Designing a minibinder against a Sphingomonadales ubiquinol-cytochrome c chaperone domain

The surface this binder covers is almost entirely helical, with a glycine-rich stretch, patches of hydrophobic side chains and a scattering of charges. It belongs to the target, a ubiquinol-cytochrome c chaperone domain-containing protein from Sphingomonadales, and the 67-residue minibinder lays its first and second helices across it.

Target sequence: MPNLFQRLFARSDPKDAMQPLYQATVHEGRQPHWYLEGKVPDTIDGRFDMIVAILAQVLMRLEALGASQESVWLTELFVDDMDGQLRQEGIGDVVVGKHIGRMVSALGGRSAAYRAALSGEAELREALVRNLYRGEVPAGEAITHVESCLRARWIRLAALSRDALLTGDLG

Starting binder: QKEREKKEEFLSFLRVAIKRYRKLRKRLKSPEEKKELFEDFVSSFRELVRDFGFYGFVELVVDFLKE

Backbone model:
Amino acid sequence: MPNLFQRLFARSDPKDAMQPLYQATVHEGRQPHWYLEGKVPDTIDGRFDMIVAILAQVLMRLEALGASQESVWLTELFVDDMDGQLRQEGIGDVVVGKHIGRMVSALGGRSAAYRAALSGEAELREALVRNLYRGEVPAGEAITHVESCLRARWIRLAALSRDALLTGDLG
Amino acid sequence: QKEREKKEEFLSFLRVAIKRYRKLRKRLKSPEEKKELFEDFVSSFRELVRDFGFYGFVELVVDFLKE
């Protein structure tokens, strides 16, 4: 239950409290260096994959902080965003439902993969090739750039308090 | 601690998926559409279980959702 103050004055969906964190996540995933130095494909799919990579880290951090309700709300904002894009194309409720289920499953699978990689149980490079580069190894030092930046971001996320993170501070 | 965090993450994704499934199911009129939605959801749920490695919950959750 939200506290009494929130119930008396809230006119919005409770998950909207996570909008600052969601927007910060999207903003981080849109940083040019992922696509320039990192050579992530600058396509709809590549932009989606990059945002999911950042989102997975944020969700993992929320769970480490015991913030499972906030993790649910953040995931719901992601689903709402994707749902809005599909409905703009006139896709019906049954078809949208199939896409949303697959999106939650895909986000979950990528989160599990990045969790294994960041915990040292799997190679981050392999997770990136599969989930960010969709099986095509990028030229030069691109994947090293992305790997280094993602590991640095994970360290900065781990240093944040719960309150800082919830305001949209990614470190 | 890390296995607890992994389990909580799995449950968080599952809560989102179930909530969306129930909401959409209420708007469907056709038994055929409801059946298709259920089958697609079960497929997506099984993938989530596989990716997190929590196979012991599969049939329990599937049976619960049939009710």
């Amino acid at each position: 239950m939200p506290n009494l103050f929130q119930r008396l004055f809230a006119r919005s969906d409770p998950k909207d409290a996570m909008q600052p964190l969601y927007q910060a996540t999207v903003h981080e995933g849109r940083q040019p260096h992922w696509y320039l130095e990192g050579k992530v494909p600058d396509t709809i799919d590549g932009r989606f994959d990059m945002i999911v990579a950042i989102l997975a880290q944020v969700l993992m951090r929320l769970e480490a902080l015991g913030a499972s309700q906030e993790s649910v709300w953040l995931t719901e904002l992601f689903v709402d965003d994707m749902d809005g894009q599909l409905r703009q194309e006139g896709i019906g409720d049954v078809v949208v439902g199939k896409h949303i289920g697959r999106m939650v499953s895909a986000l979950g699978g990528r989160s599990a993969a990045y969790r294994a990689a960041l915990s040292g149980e799997a190679e981050l490079r392999e997770a990136l090739v599969r989930n960010l580069y969709r099986g095509e190894v990028p030229a030069g030092e691109a994947i090293t750039h992305v790997e280094s930046c993602l590991r640095a971001r994970w360290i900065r996320l781990a240093a944040l308090s719960r309150d800082a993170l919830l305001t949209g501070d990614l470190g | 601690q890390k296995e607890r965090e992994k389990k909580e993450e799995f449950l968080s994704f599952l809560r989102v998926a179930i909530k969306r499934y129930r909401k959409l199911r209420k708007r469907l009129k056709s038994p055929e559409e409801k059946k298709e939605l259920f089958e697609d959801f079960v497929s997506s749920f099984r993938e989530l279980v596989r990716d997190f490695g929590f196979y012991g919950f599969v049939e329990l959750v599937v049976d619960f959702l049939k009710e």

Every structure and every change in binding described here is computed, not measured. Each mutant is made from, and compared with, the template, meaning the best design so far. All substitutions are in the binder.

Does E5W make the binder bind the target better in the prediction?

Result: No, it is predicted to bind far worse. In the template, E5 on the first helix rests against the target's A64. With tryptophan there, the binder has no reliable modelled position. The large ring may be hard to accommodate, though that is only an inference. The starting design remains the template.

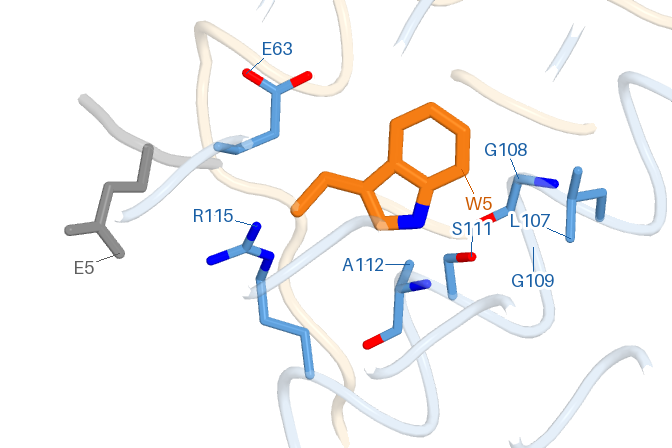
E5W overlaid on the template's pose near the target's E63, S111 and R115, with the old side chain gray, the new one orange and target residues blue. Only one of the repeated predictions is pictured each time, with dashes for its possible hydrogen bonds; only those that persist from model to model count as bonds in the text.

What happens to predicted binding when the binder carries F52N?

Result: Binding probably deteriorates sharply, and the substitution is dropped. F52, on the second helix, lies over the target's G108 and A112, while the mutant cannot be placed with confidence. Glycine and alanine leave a flat, nonpolar patch that an aromatic ring can cover, and a small polar amide presumably cannot.

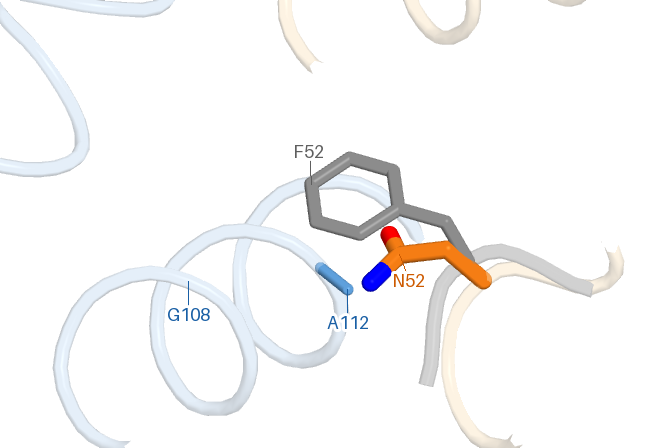
F52N overlaid on the template's pose, with the target's G108 and A112.

What does E8R do to the computed strength of the complex?

Result: It strengthens it. E8, on the first helix, only grazes the target's E63 and S68. Arginine lies along that E63 and hydrogen-bonds to its backbone. Trading a negative charge for a long hydrogen-bond donor plausibly suits this acidic spot. E8R joins the template.

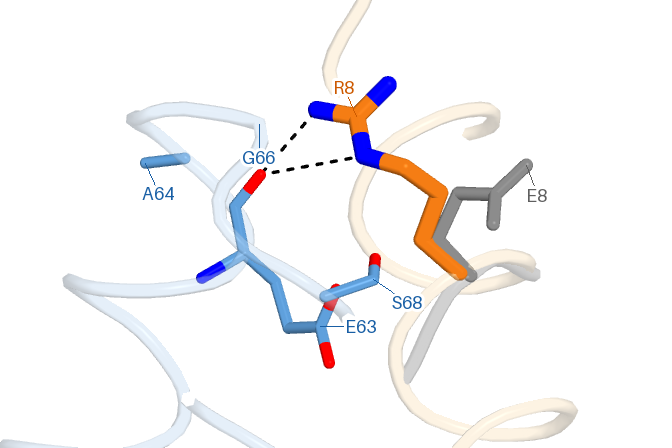
E8R with the target's E63, A64, G66 and S68.

Would F41N be a step backward for this binder?

Result: No, it is a predicted step forward. F41, on the second helix, has no lasting contact with the target, and asparagine only brushes the target's G97, K98 and G101. Elsewhere, the binder's E9 gains a hydrogen bond to the target's S111, and the binder's L28 and E36 settle against the target's V94. The smaller side chain may let the helices seat better, making the benefit indirect. F41N is carried forward alongside E8R.

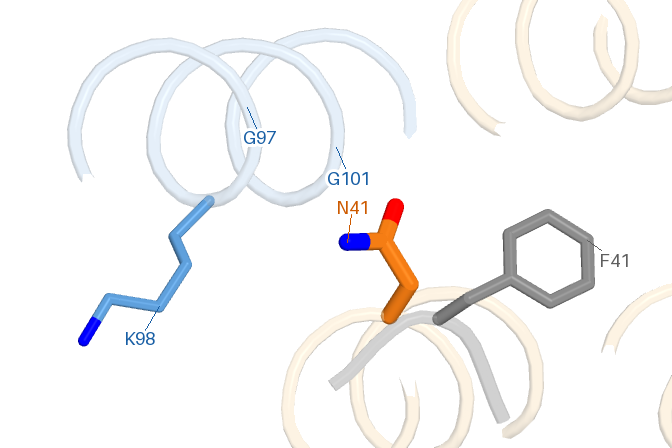
F41N with the target's G97, K98 and G101.

Assess whether E9L damages predicted binding to the target.

Result: It does; modelled binding suffers badly. E9, on the first helix, lies against the target's E63, hydrogen-bonds to its S111 and forms a salt bridge with its R115. Leucine can make neither polar bond, which may be why this template loses its well-defined placement. E9 stays.

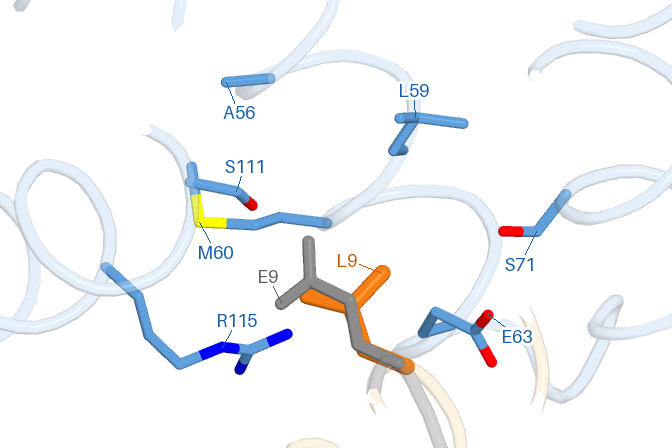
E9L overlaid on the template's pose, near the target's L59, E63, S111 and R115.

Which direction does the predicted affinity move with L48K?

Result: Steeply downward. L48, on the second helix, sits against the target's G108, and the lysine mutant yields no trustworthy complex. Glycine offers no side chain to pair with a charge, so lysine would probably be partly buried without a partner. L48 is retained.

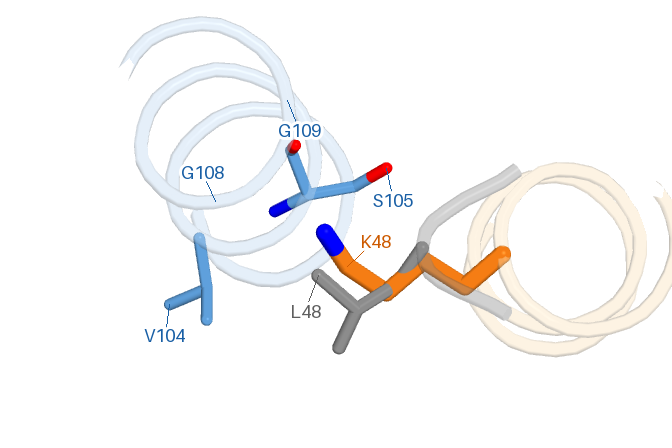
L48K overlaid on the template's pose, with the target's V104, S105, G108 and G109.

Is the binder expected to bind better with E9M?

Result: No, it is expected to bind much worse. Methionine is more flexible than leucine, but it too cannot replace the bonds from the binder's E9 to the target's S111 and R115. Again no dependable binding position emerges, suggesting that this template relies on the glutamate. The template is unchanged.

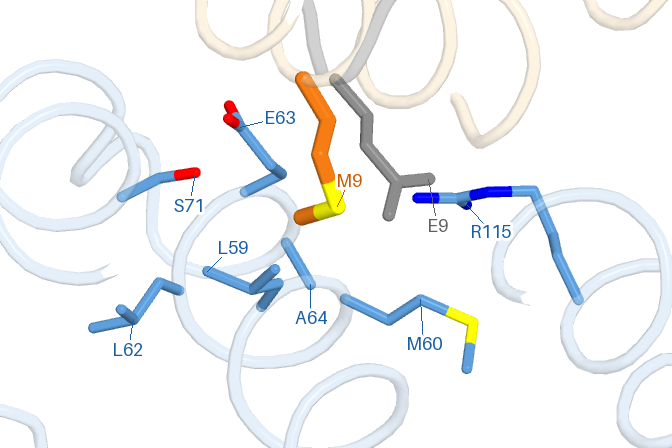
E9M overlaid on the template's pose, near the target's L59, M60, E63 and R115.

What happens to modelled binding when the binder carries K6N?

Result: Binding probably deteriorates. K6, on the first helix, lies against the target's R115. Asparagine keeps that contact and adds a hydrogen bond to the same arginine, so the contacts do not explain the loss. Asparagine's poor fit in helices is one possible cause. K6 stays.

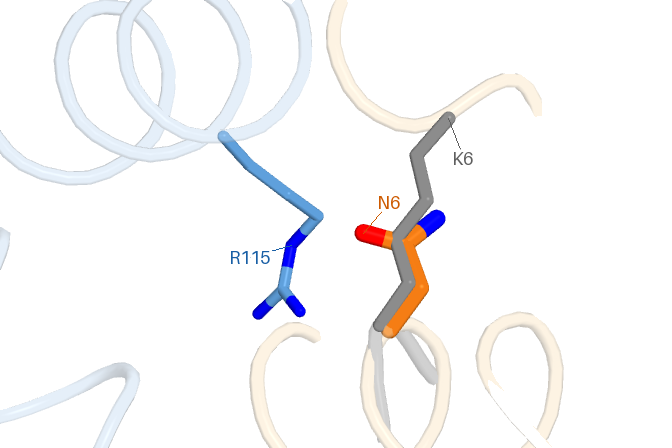
K6N with the target's R115.

What does L37Y do to the predicted strength of the complex?

Result: It weakens it greatly. L37, on the second helix, nestles against the target's G97, whereas the tyrosine mutant has no convincing docked arrangement. A close approach to glycine may leave too little room for a long, rigid ring. The template keeps leucine.

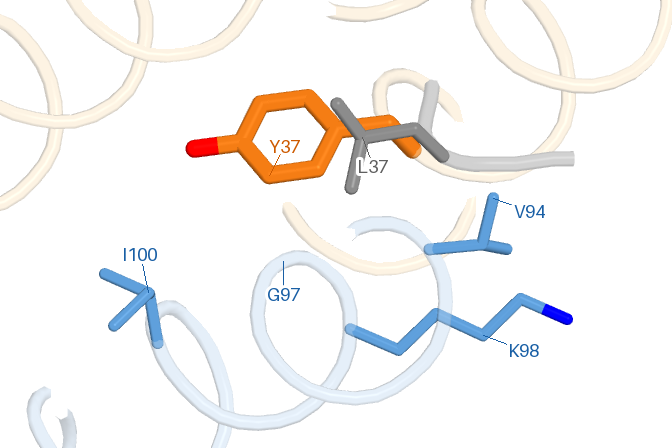
L37Y with the target's V94, G97, K98 and I100.

Would E47D together with D51E be a step backward?

Result: Yes, predicted binding worsens. These second-helix substitutions preserve charge, shortening one side chain and lengthening the other. Position 47 still skims the target's S105, and position 51 still meets its G109. Farther along the helix, however, the binder's E36 loses the target's V94 and the binder's L37 loses the target's G97. The helix may have shifted, but neither substitution can be singled out, and both are dropped.

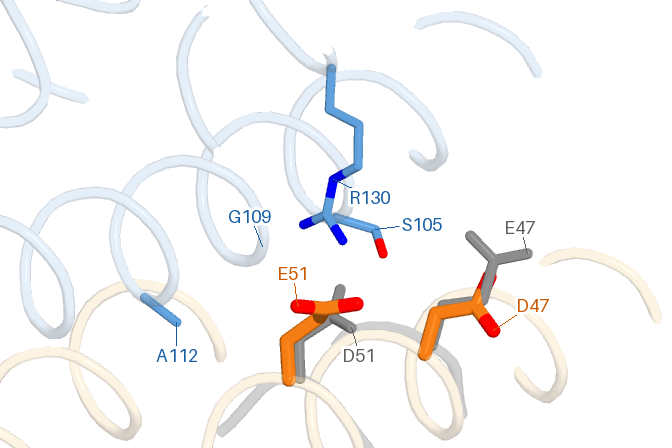
E47D and D51E with the target's S105, G109, A112 and R130.

Assess whether F13N damages computed binding to the target.

Result: It does; binding is predicted to suffer severely. F13 reaches from the first helix into a largely nonpolar hollow lined by the target's L59, T75, V104, L107, G108 and S111. With asparagine, the modelled complex becomes uncertain. A short polar side chain would probably leave the hollow unfilled and its own amide poorly satisfied. F13 remains.

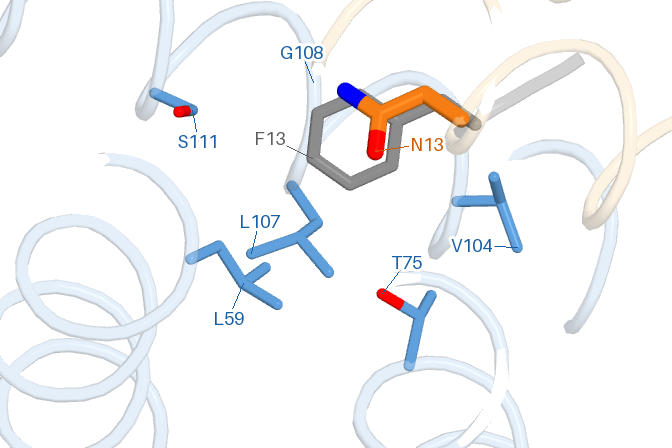
F13N overlaid on the template's pose, with the target's L59, T75, V104, L107, G108 and S111.

Which direction does the predicted affinity move with R20Y and L24S together?

Result: Upward. On the first helix, R20 lies against the target's V79 and I100 and forms salt bridges with its D80 and D83. Tyrosine gives up the bridges but keeps the nonpolar contacts, adds contact with the target's E76 and D80, and hydrogen-bonds to D80 and the backbone of E76. Meanwhile L24 rests on the target's D93 and G97, whereas serine just grazes G97.

Elsewhere, the binder's K19 presses closer to the target's E76 and the binder's R27 to the target's R87 and D93, while the binder's F13 and A17 lose the target's V104. A ring with a hydroxyl plausibly suits this mixed nonpolar and acidic patch, but the gain belongs to the pair. Both substitutions join E8R and F41N in the template.

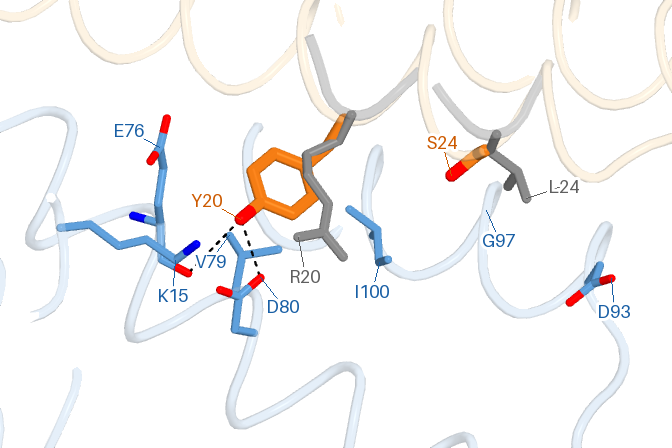
R20Y and L24S with the target's E76, V79, D80, D93, G97 and I100.

Does E67Q improve predicted binding?

Result: No, modelled binding stays about the same. Position 67 is the binder's unstructured last residue, and neither side chain keeps in contact with the target. Removing a charge there seems to matter little, and the substitution is not adopted.

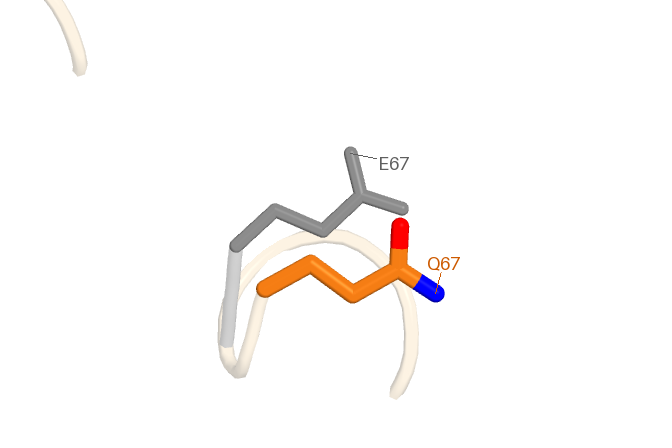
E67Q, with no target residue near enough to be drawn.

What happens to predicted binding when the current template carries E9L?

Result: Binding probably stays level. Leucine gives up the bonds to the target's S111 and R115, keeps contact with its E63 and reaches its L59. The binder's K6 now sits near the like charge of the target's R115. This same substitution was very costly before R20Y and L24S, so that pair may secure the binder enough for nonpolar contact to stand in for polar bonds. With no gain, E9 stays.

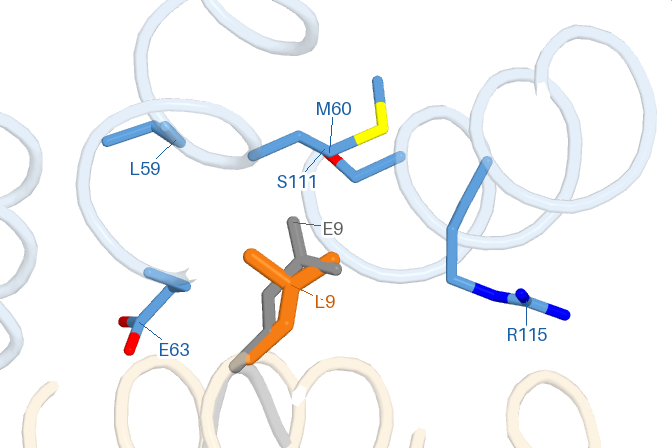
E9L with the target's L59, M60, E63, S111 and R115.

What does S12T do to the computed strength of the complex?

Result: Nothing notable. On the first helix, threonine keeps serine's hydrogen bond to the target's E63 and, with its extra methyl, meets the target's S71 and V72. The binder's A17 regains the target's V104, but hydrogen bonds from the binder's E9 and R15 to the target's S111 and Q69, respectively, disappear. Gains and losses may cancel, and S12 is kept.

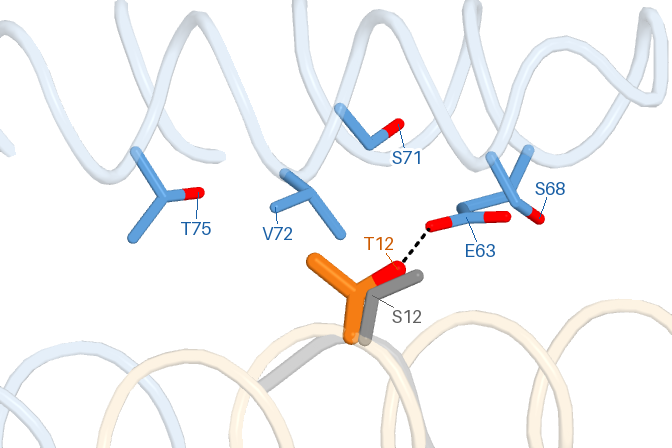
S12T with the target's E63, S68, S71, V72 and T75.

Would E47D alone be a step backward?

Result: No, in the prediction it is more like standing still. Either acid makes only glancing contact with the target's S105, so length appears unimportant. This casts suspicion on D51E in the earlier pair, though the template has changed since then. E47D is not adopted.

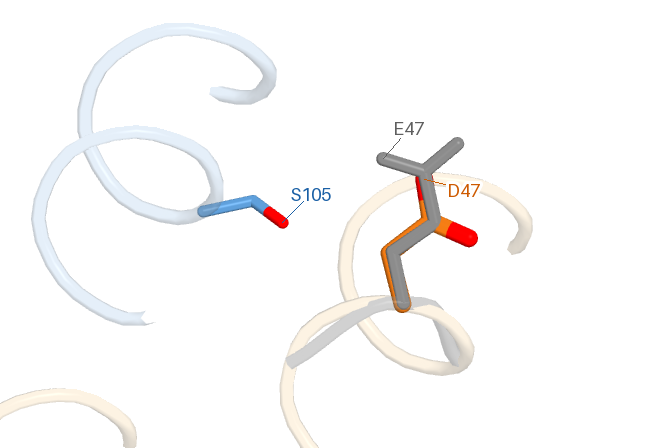
E47D with the target's S105.

Assess whether E9M damages predicted binding in the current template.

Result: It doesn't; computed binding is stable. Methionine loses glutamate's polar bonds but lies against the target's L59, M60, E63 and S111, and the binder's K6 is again near the target's positive R115. As with leucine, tolerance appears only once R20Y and L24S are present. The wider contact brings no advantage, so the template stands.

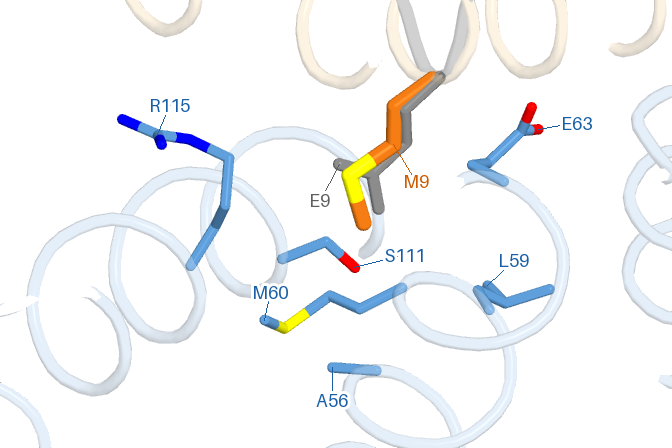
E9M with the target's L59, M60, E63, S111 and R115.

Which direction does the predicted affinity move with K2D and E9L together?

Result: Nowhere; it stays about where it is. K2, at the start of the first helix, brushes the target's R115 and S119, while aspartate sits near the like charge of its E121. L9 again exchanges polar bonds for contact with the target's L59, still touching its E63. The binder's K6 is near the target's R115, and the binder's N41 gains a hydrogen bond to the backbone of the target's G97. Since E9L alone is also neutral, K2D seems to contribute little. Neither is kept.

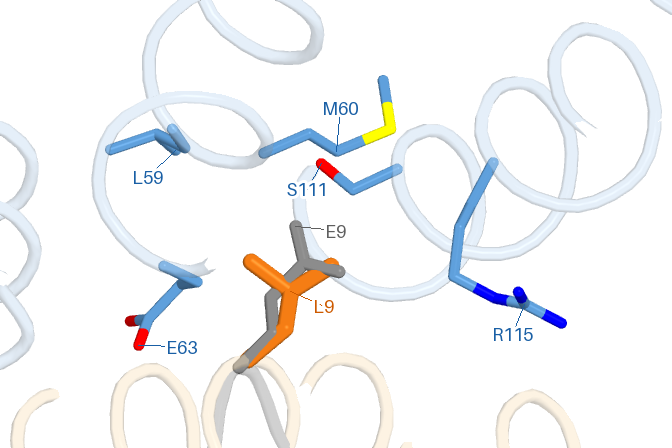
E9L in the K2D and E9L mutant, with the target's L59, M60, E63, S111 and R115.

The best design overall carries E8R, F41N, R20Y and L24S. It is predicted to bind far better than the starting binder, with a confidently modelled interface.

Final binder: QKEREKKREFLSFLRVAIKYYRKSRKRLKSPEEKKELFEDNVSSFRELVRDFGFYGFVELVVDFLKE

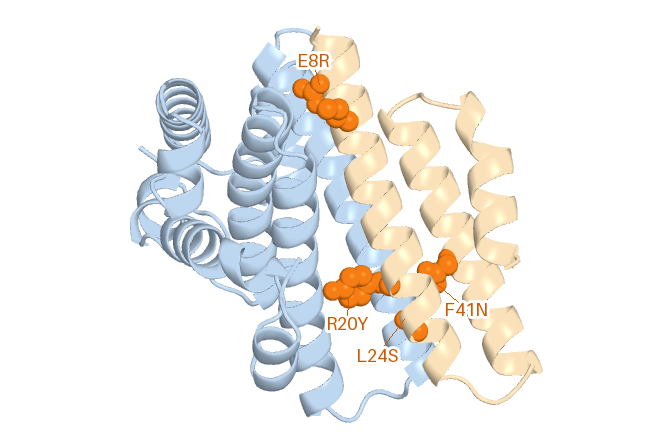
The whole final complex, with the target pale blue, the binder pale orange and side chains that differ from the start as orange spheres.

What does this target want from a binder? The predictions favor nonpolar side chains over its small residues: the binder's F13 in the hollow by the target's L59 and L107, the binder's L48 and F52 over the target's G108 and A112, and the binder's L37 against the target's G97. They disfavor asparagine at binder positions 13 and 52, lysine at 48 and tyrosine at 37.

Around that core, they favor arginine at binder position 8 beside the target's E63, asparagine over phenylalanine at 41, and tyrosine at 20 by the target's E76 and D80, together with serine at 24. Glutamate is the safest choice at binder position 9, facing the target's S111 and R115, since leucine and methionine are tolerated only with Y20 and S24. In the binder, E5W, K6N and the E47D and D51E pair are best avoided, while the substitutions tried at 2, 12 and 67, and E47D alone, make little predicted difference.